# Fitting a helical minibinder to a Nudix hydrolase surface

A site that mixes aromatic rings, exposed loop backbone and charges of both signs poses an awkward chemical problem. A binder must cover the greasy parts while compensating polar groups for the water they lose. Here that site belonged to a Nudix hydrolase domain-containing protein from Candidatus Saccharibacteria.

Target sequence: MNVSLESVAKTLLINEKNEVLVLTIGEYKAHPEKSFTPDLPGGRVDPGETSLVAARREMNEEAGIELAEGQFTLAYTKTEFYPKEHKSVSKFLYIARIDTTPEVTVSWEHASYEWMPVENLKSLQLRSFYREAVDYCFETGLV

Starting binder, 83 residues: QRVTVSDFARAVRKFARTFLELLRSSGASSASGLSAEDFAALRRAYKEAVAAHKELRRRGETSGAEFDAAYDAMFELKERIRM

In silico complex, binder last:
Amino acid sequence: MNVSLESVAKTLLINEKNEVLVLTIGEYKAHPEKSFTPDLPGGRVDPGETSLVAARREMNEEAGIELAEGQFTLAYTKTEFYPKEHKSVSKFLYIARIDTTPEVTVSWEHASYEWMPVENLKSLQLRSFYREAVDYCFETGLV
Amino acid sequence: QRVTVSDFARAVRKFARTFLELLRSSGASSASGLSAEDFAALRRAYKEAVAAHKELRRRGETSGAEFDAAYDAMFELKERIRM
């Protein structure tokens, strides 16, 4: 039985005021439970990309922000196996810090954005991996 | 010259068709099995739909049954392609 391998990369983009960019999923009428929930810039690593390249690409595509690869630091990663779906997914959380708050242009998937104080990540409803990753960042002083 | 809701819906259907055709021609069972070249073709179709949506949003033309159906279909495609 073949097991597929996939990767997802998301980024905590933190500005000069110690605020993180949080996106809001748009209205998905067929699945209202997903609508207007919080999200981080990022997504699937395409075939032929590294997770770092994907994180940079997604930041540009989803937020309209161009960053250099050197601005990203890998903060946390974990591979999870989904036996019923026959796949292993490697999930990456990057941190990128910027000196000046840029303009944000959200793409089709997101309705809005906000710059949220990093402290508020402690209570943000994130999927379990990203909850774990953010907690690690606080515990170790990465944020 | 002006992008309509119908153009957006058509671009979304082209995106869906491109995905299914690439899976069939490559023998892959999911997007993770596509070559980088095939995935680039899929991404081009996706970007056409994104551009159409961007133009509609700029004009405030993001409502109505045809728009809603196309928009939901983009989410469904994204879910399928990412998983």
């Amino acid at each position: 039985m073949n097991v597929s391998l996939e990767s997802v990369a998301k980024t905590l983009l933190i500005n000069e005021k110690n605020e993180v960019l949080v996106l809001t999923i748009g209205e998905y009428k067929a699945h209202p439970e997903k609508s207007f929930t919080p999200d981080l810039p990022g997504g699937r690593v395409d075939p032929g990309e590294t997770s770092l390249v994907a994180a940079r690409r997604e930041m540009n595509e989803e937020a309209g922000i161009e960053l250099a690869e050197g601005q990203f630091t890998l903060a946390y990663t974990k591979t999870e196996f989904y036996p019923k779906e026959h796949k292993s997914v490697s999930k990456f959380l990057y941190i990128a810090r910027i000196d000046t708050t840029p303009e944000v242009t959200v793409s089709w998937e997101h309705a809005s954005y906000e710059w949220m104080p990093v402290e508020n990540l402690k209570s943000l409803q994130l999927r379990s991996f990203y909850r774990e990753a953010v907690d690690y960042c606080f515990e170790t002083g990465l944020v | 010259q002006r992008v309509t809701v119908s153009d957006f819906a058509r671009a979304v259907r082209k995106f869906a068709r491109t995905f299914l055709e690439l899976l069939r021609s490559s023998g892959a069972s999911s997007a993770s099995g596509l070559s980088a070249e095939d995935f680039a073709a899929l991404r081009r179709a996706y970007k056409e739909a994104v551009a159409a949506h961007k133009e509609l949003r700029r004009r405030g033309e993001t409502s109505g049954a045809e728009f809603d159906a196309a928009y939901d279909a983009m989410f469904e495609l994204k879910e399928r392609i990412r998983m």

Nothing here was measured: the structures were computed, and each outcome came from comparing predicted interfaces. Every mutant was built on the best design so far, called the parent. Residues belong to the binder unless marked as the target's.

## D72Y and I81E

The D72Y/I81E change was predicted to hurt binding. In helix 3, D72 had hydrogen-bonded to the backbone of target K29 and A30, whereas tyrosine bonded to target E27. E81 lost the backbone hydrogen bond that I81 had made to target R44. Either loss could have contributed.

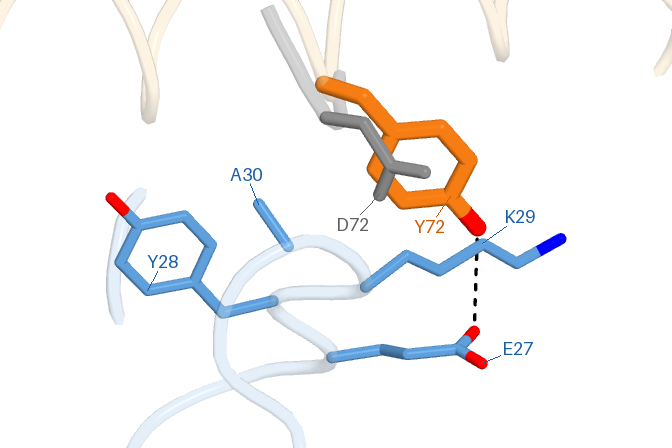
D72Y near target E27, Y28, K29 and A30, with the old side chain gray, the new one orange and target residues blue. Dashes in these pictures mark polar contacts in a single prediction; only those that persist from model to model count as bonds in the text.

## S32N and F39W

In this model, S32N/F39W appeared to leave binding no better or worse. The loop asparagine gained hydrogen bonds to target S4, E6 and R44. In helix 2, F39 had rested against target D46 and P47, while tryptophan lay against target R44 and P47. The added bonds brought no evident net benefit.

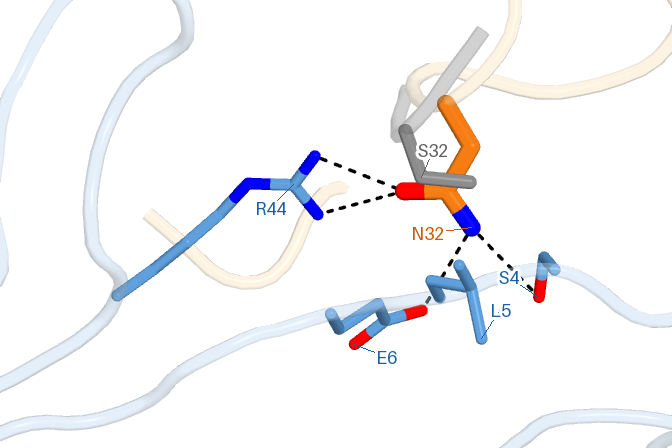
S32N beside target S4, E6 and R44.

## F39I and D72S

The F39I/D72S mutant was predicted to associate about as readily as the parent. Isoleucine preserved contact with target D46 and P47. Serine gave up the hydrogen bonds to the backbone of target K29 and A30, suggesting that these were dispensable.

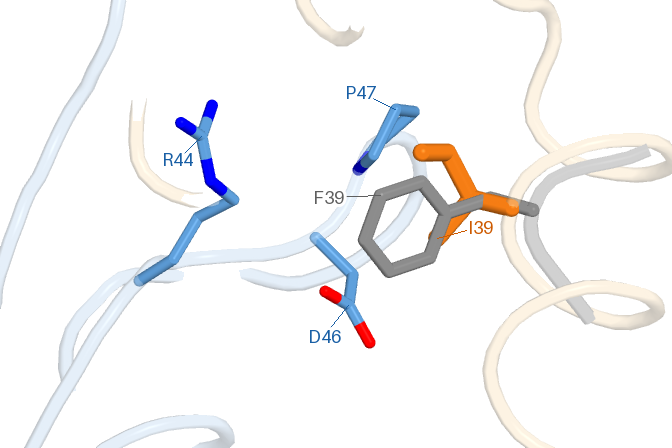
F39I beside target R44, D46 and P47.

## V50L and K78R

Computed binding for V50L/K78R was far weaker. Both new side chains still met target W108, and R78 kept the salt bridge to target E109, though it no longer nestled against that residue. Larger side chains may have crowded the tryptophan, but the contacts hardly explain so large a drop.

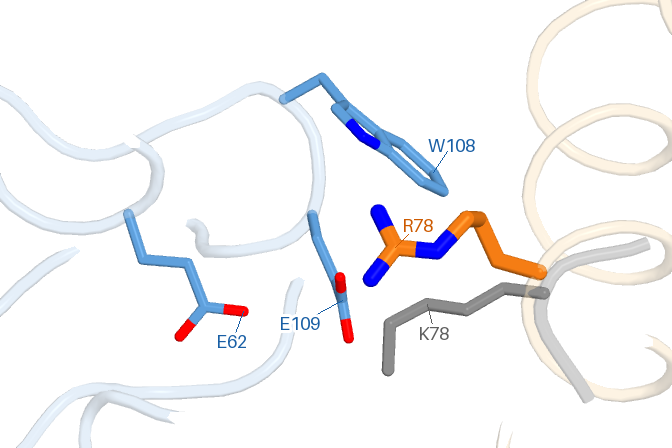
K78R with target E62, W108 and E109.

## A31L and Y46R

The A31L/Y46R change hurt predicted binding. Y46, in helix 2, had both leaned on target W108 and hydrogen-bonded to it, whereas arginine merely grazed target E61. Loop position 31 lost only a faint contact with target R44, making the missing tyrosine the likelier cause.

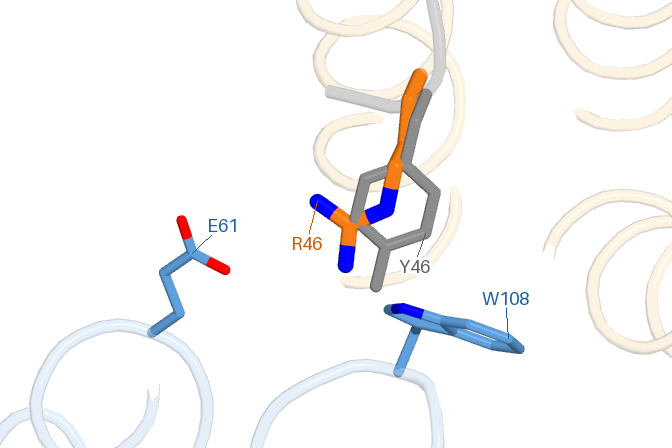
Y46R with target E61 and W108.

## R43H and V50N

In this model, R43H/V50N left the design far worse at binding. R43 had reached from helix 2 to form salt bridges with target D46 and E61. Histidine, shorter and mostly neutral, managed only a hydrogen bond to the latter. N50 stayed against target W108, but put a polar amide beside its ring. Both substitutions were plausibly costly.

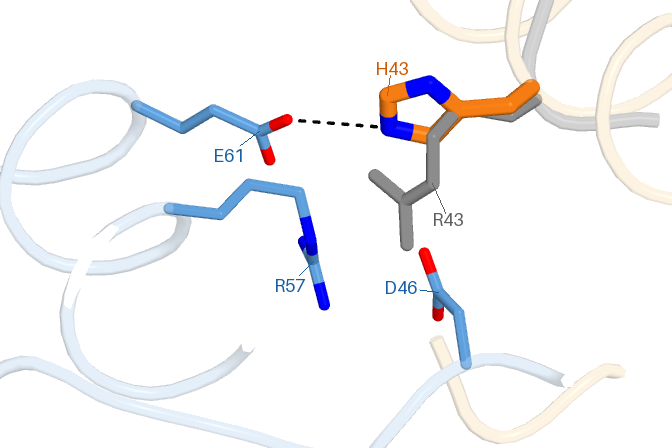
R43H among target D46, R57 and E61.

## E79D and M83F

The E79D/M83F mutant was predicted to associate more readily, and it became the parent. The shorter acid in helix 3 kept its salt bridge to target K34. At the binder's tail, phenylalanine brushed target G43, R44 and E58, where methionine had found no lasting partner. These modest changes do not clearly explain the gain.

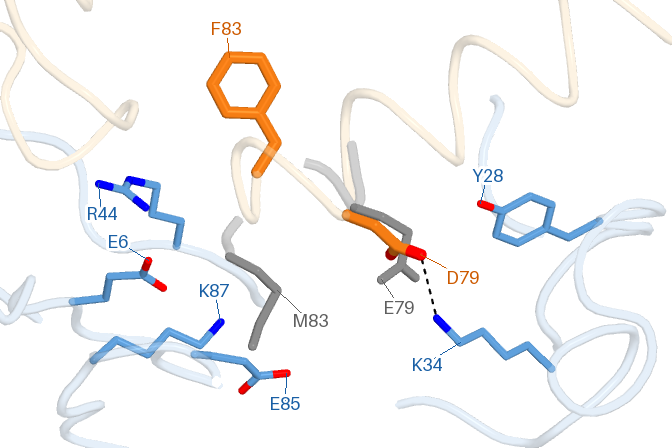
E79D and M83F with target residues including Y28, K34 and R44.

## F39Y and F75L

For F39Y/F75L, the computation gave weaker binding. Y39 added a hydrogen bond to target D46 but lost touch with target R44. In helix 3, F75 had spanned target I25, G26, Y28, W108 and E109, of which leucine reached only Y28 and W108. This broad patch probably suited a ring better.

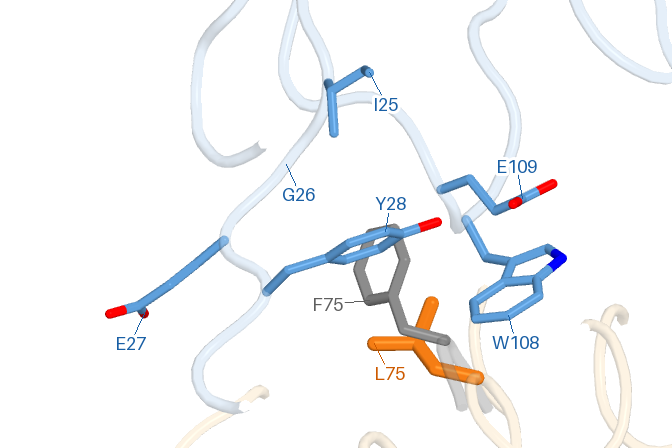
F75L with target I25, G26, Y28, W108 and E109.

## D79E and R82G

The D79E/R82G change was neutral for predicted binding. Either acid at position 79 paired with target K34. Glycine removed the tail's salt bridge to target E6, but also a positive charge near target K87, so the effects may have cancelled.

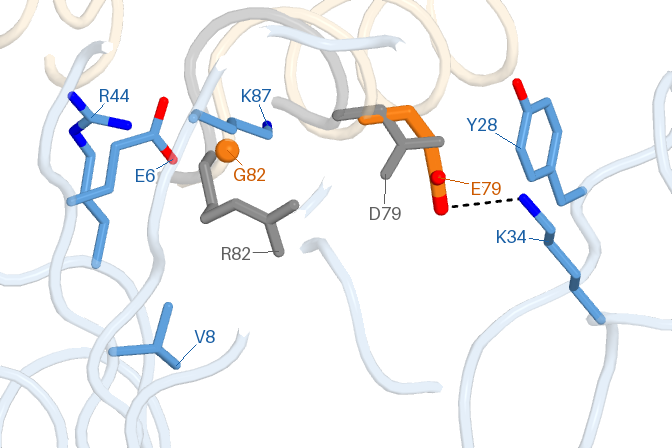
R82G and D79E with target E6, K34, R44 and K87.

## Y46L and F83Y

Y46L/F83Y appeared to make a poorer binder in the model. Leucine made no stable target contact, forfeiting the tyrosine's hold on target W108, and Y83 only skimmed target E6, R44 and K87. As with Y46R, the result suggested a need for tyrosine's reach and hydroxyl at position 46, without isolating it.

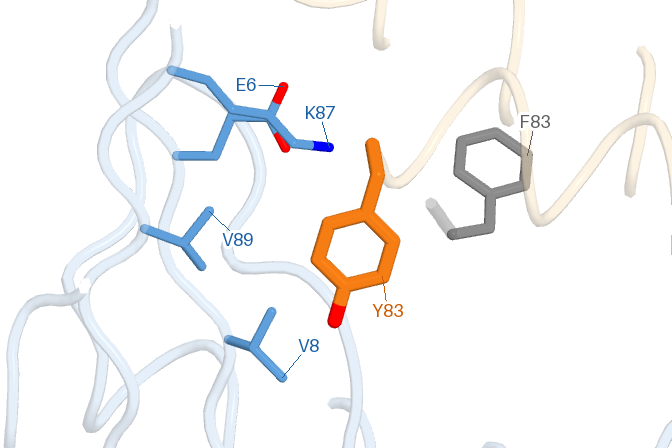
F83Y near target E6, V8, K87 and V89, with the old binder laid onto the new pose.

## F75W and K78H

The F75W/K78H mutant was expected to associate more readily than the parent, and both substitutions were carried forward. W75 retained most of phenylalanine's contacts and added a hydrogen bond to the backbone of target E27. Tryptophan offers a broad face and an NH donor, a plausible match for aromatic residues flanked by exposed backbone.

H78 stayed against target W108 without lysine's salt bridge to target E109, and D68 lost its bridge to target K29. Neither ion pair seemed essential, although the credit cannot be divided between the substitutions.

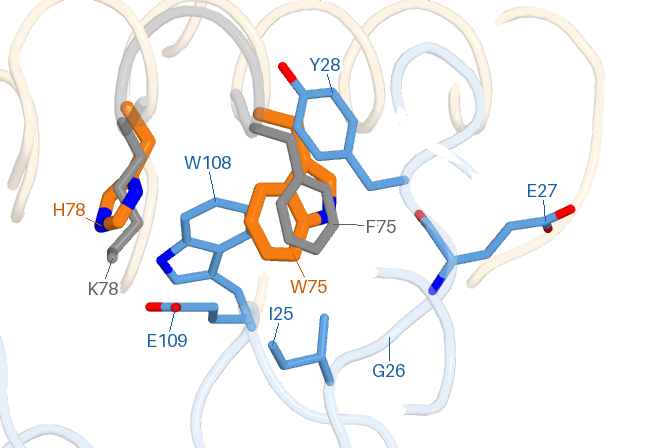
F75W and K78H with target I25, E27, Y28, W108 and E109.

## A41E and K47R

Computed binding for A41E/K47R was essentially unaltered. Position 41 in helix 2 had no regular target partner before or after. R47 preserved lysine's salt bridge to target E61, while sitting near the like charge of target R57.

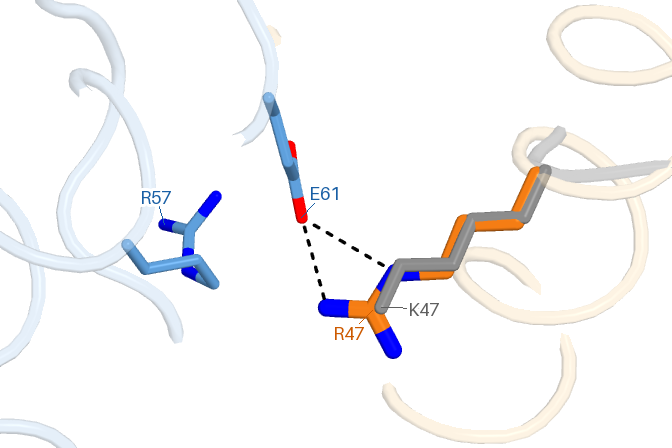
K47R beside target R57 and E61.

## F39Q and R43N

The F39Q/R43N change was predicted to hurt binding severely. F39 had covered target R44, D46 and P47, but glutamine met only the proline. N43 lost the salt bridges to target D46 and E61 and gained nothing, again suggesting that these acids favored a long, positive side chain.

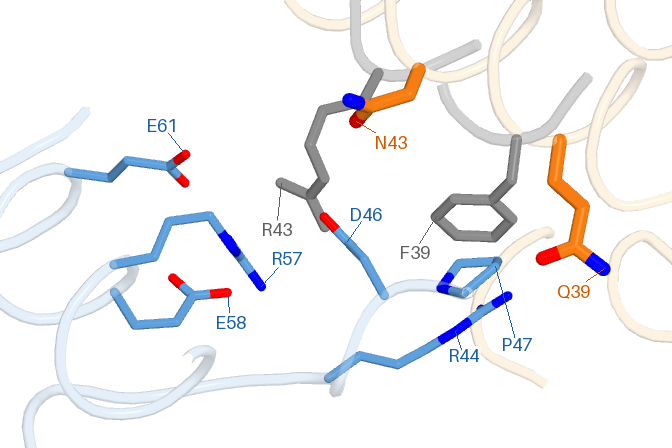
R43N and F39Q with target R44, D46, P47 and E61.

## R43Q and R57F

In this model, R43Q/R57F left the design worse at binding. Glutamine scarcely reached target D46 and could form no salt bridges. Further along helix 2, the binder's R57 had hydrogen-bonded to the backbone of target S107 and H110. Phenylalanine traded those bonds for contact with target V106, apparently too little to offset the combined losses.

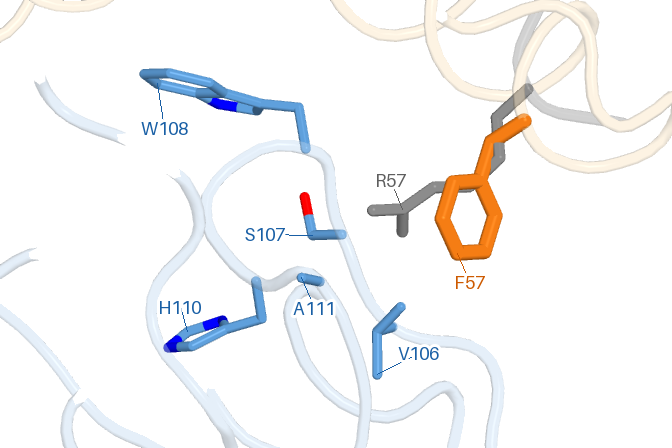
Binder substitution R57F near target V106, S107 and H110.

## R82G and F83M

The R82G/F83M mutant was modelled as associating about as readily as the parent. Position 82 lost its salt bridge to target E6 and its proximity to target K87. Position 83 lost a backbone-to-backbone hydrogen bond that the parent made with target R44. The tail seemed tolerant, which cautions against crediting the earlier gain to M83F alone.

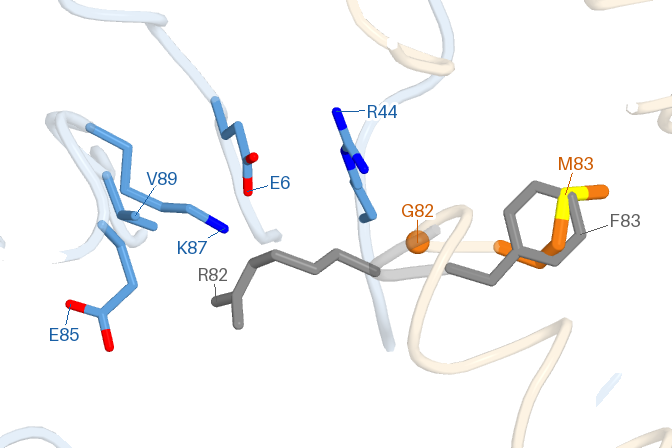
R82G and F83M near target E6, R44 and K87.

## F39I and F83Y

For F39I/F83Y, binding was computed to be weaker. Isoleucine kept contact with target D46 and P47 but not R44, and Y83 lost the backbone bond to that same arginine. F39I had earlier appeared in a neutral mutant and F83Y in a weaker one, which tentatively points to the tyrosine.

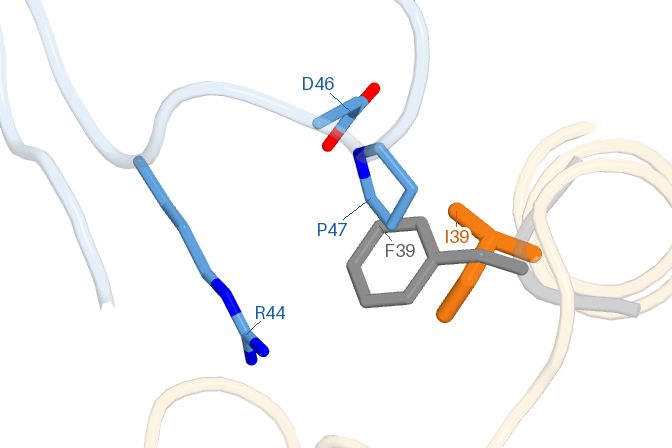
F39I with target R44, D46 and P47.

## L34F and H53F

The L34F/H53F change hurt modelled binding. Loop position 34 still only grazed target P47, and position 53 in helix 2 still met target W108. However, the binder's R57 and Y71 lost hydrogen bonds to the backbone of target H110 and W108 respectively, with Y71 switching to target E27. The larger ring at 53 may have disturbed its neighbors.

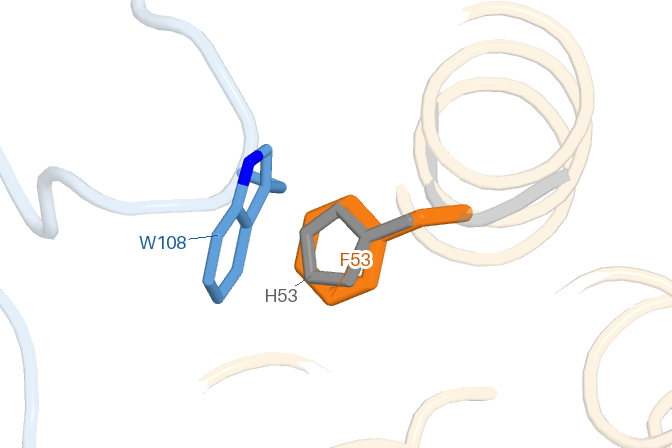
H53F beside target W108.

## The resulting design

The best design carried E79D, M83F, F75W and K78H. It was predicted to bind better than the starting design, with a confidently modelled interface.

Final sequence: QRVTVSDFARAVRKFARTFLELLRSSGASSASGLSAEDFAALRRAYKEAVAAHKELRRRGETSGAEFDAAYDAMWELHDRIRF

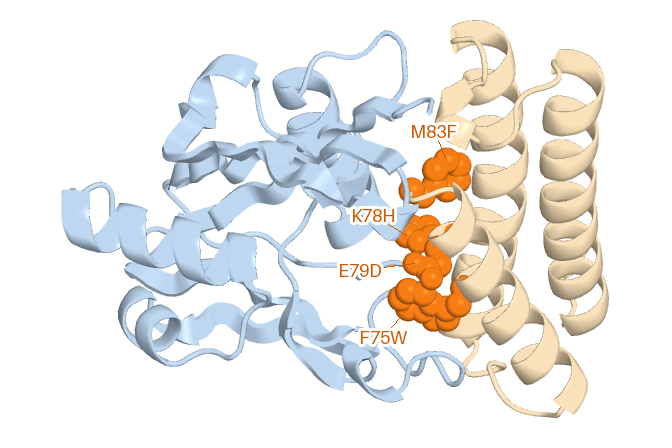
The whole final complex, with the target pale blue, the binder pale orange and side chains that differ from the start as orange spheres.

## What this target wants

The predictions favored a close fit around target W108, supplied by binder Y46, V50, H53, Y71, M74, W75 and H78. Because substitutions came in pairs, individual preferences remain inferences: tyrosine at 46, a small hydrophobic residue at 50, histidine at 53, and a broad, hydrogen-bonding ring at 75 together with histidine at 78.

They also favored arginine at 43, facing target D46 and E61, since every mutant that replaced it fared worse. A hydrophobic residue at 39 suited target P47, and a hydrogen-bond donor at binder position 57 suited the target's loop backbone. Positions 32, 41, 47 and 82 looked more forgiving.

The changes to avoid, by these predictions, were removing the charge at 43, removing the rings at 46 or 75, adding bulk or polarity at 50, and possibly placing tyrosine at 83.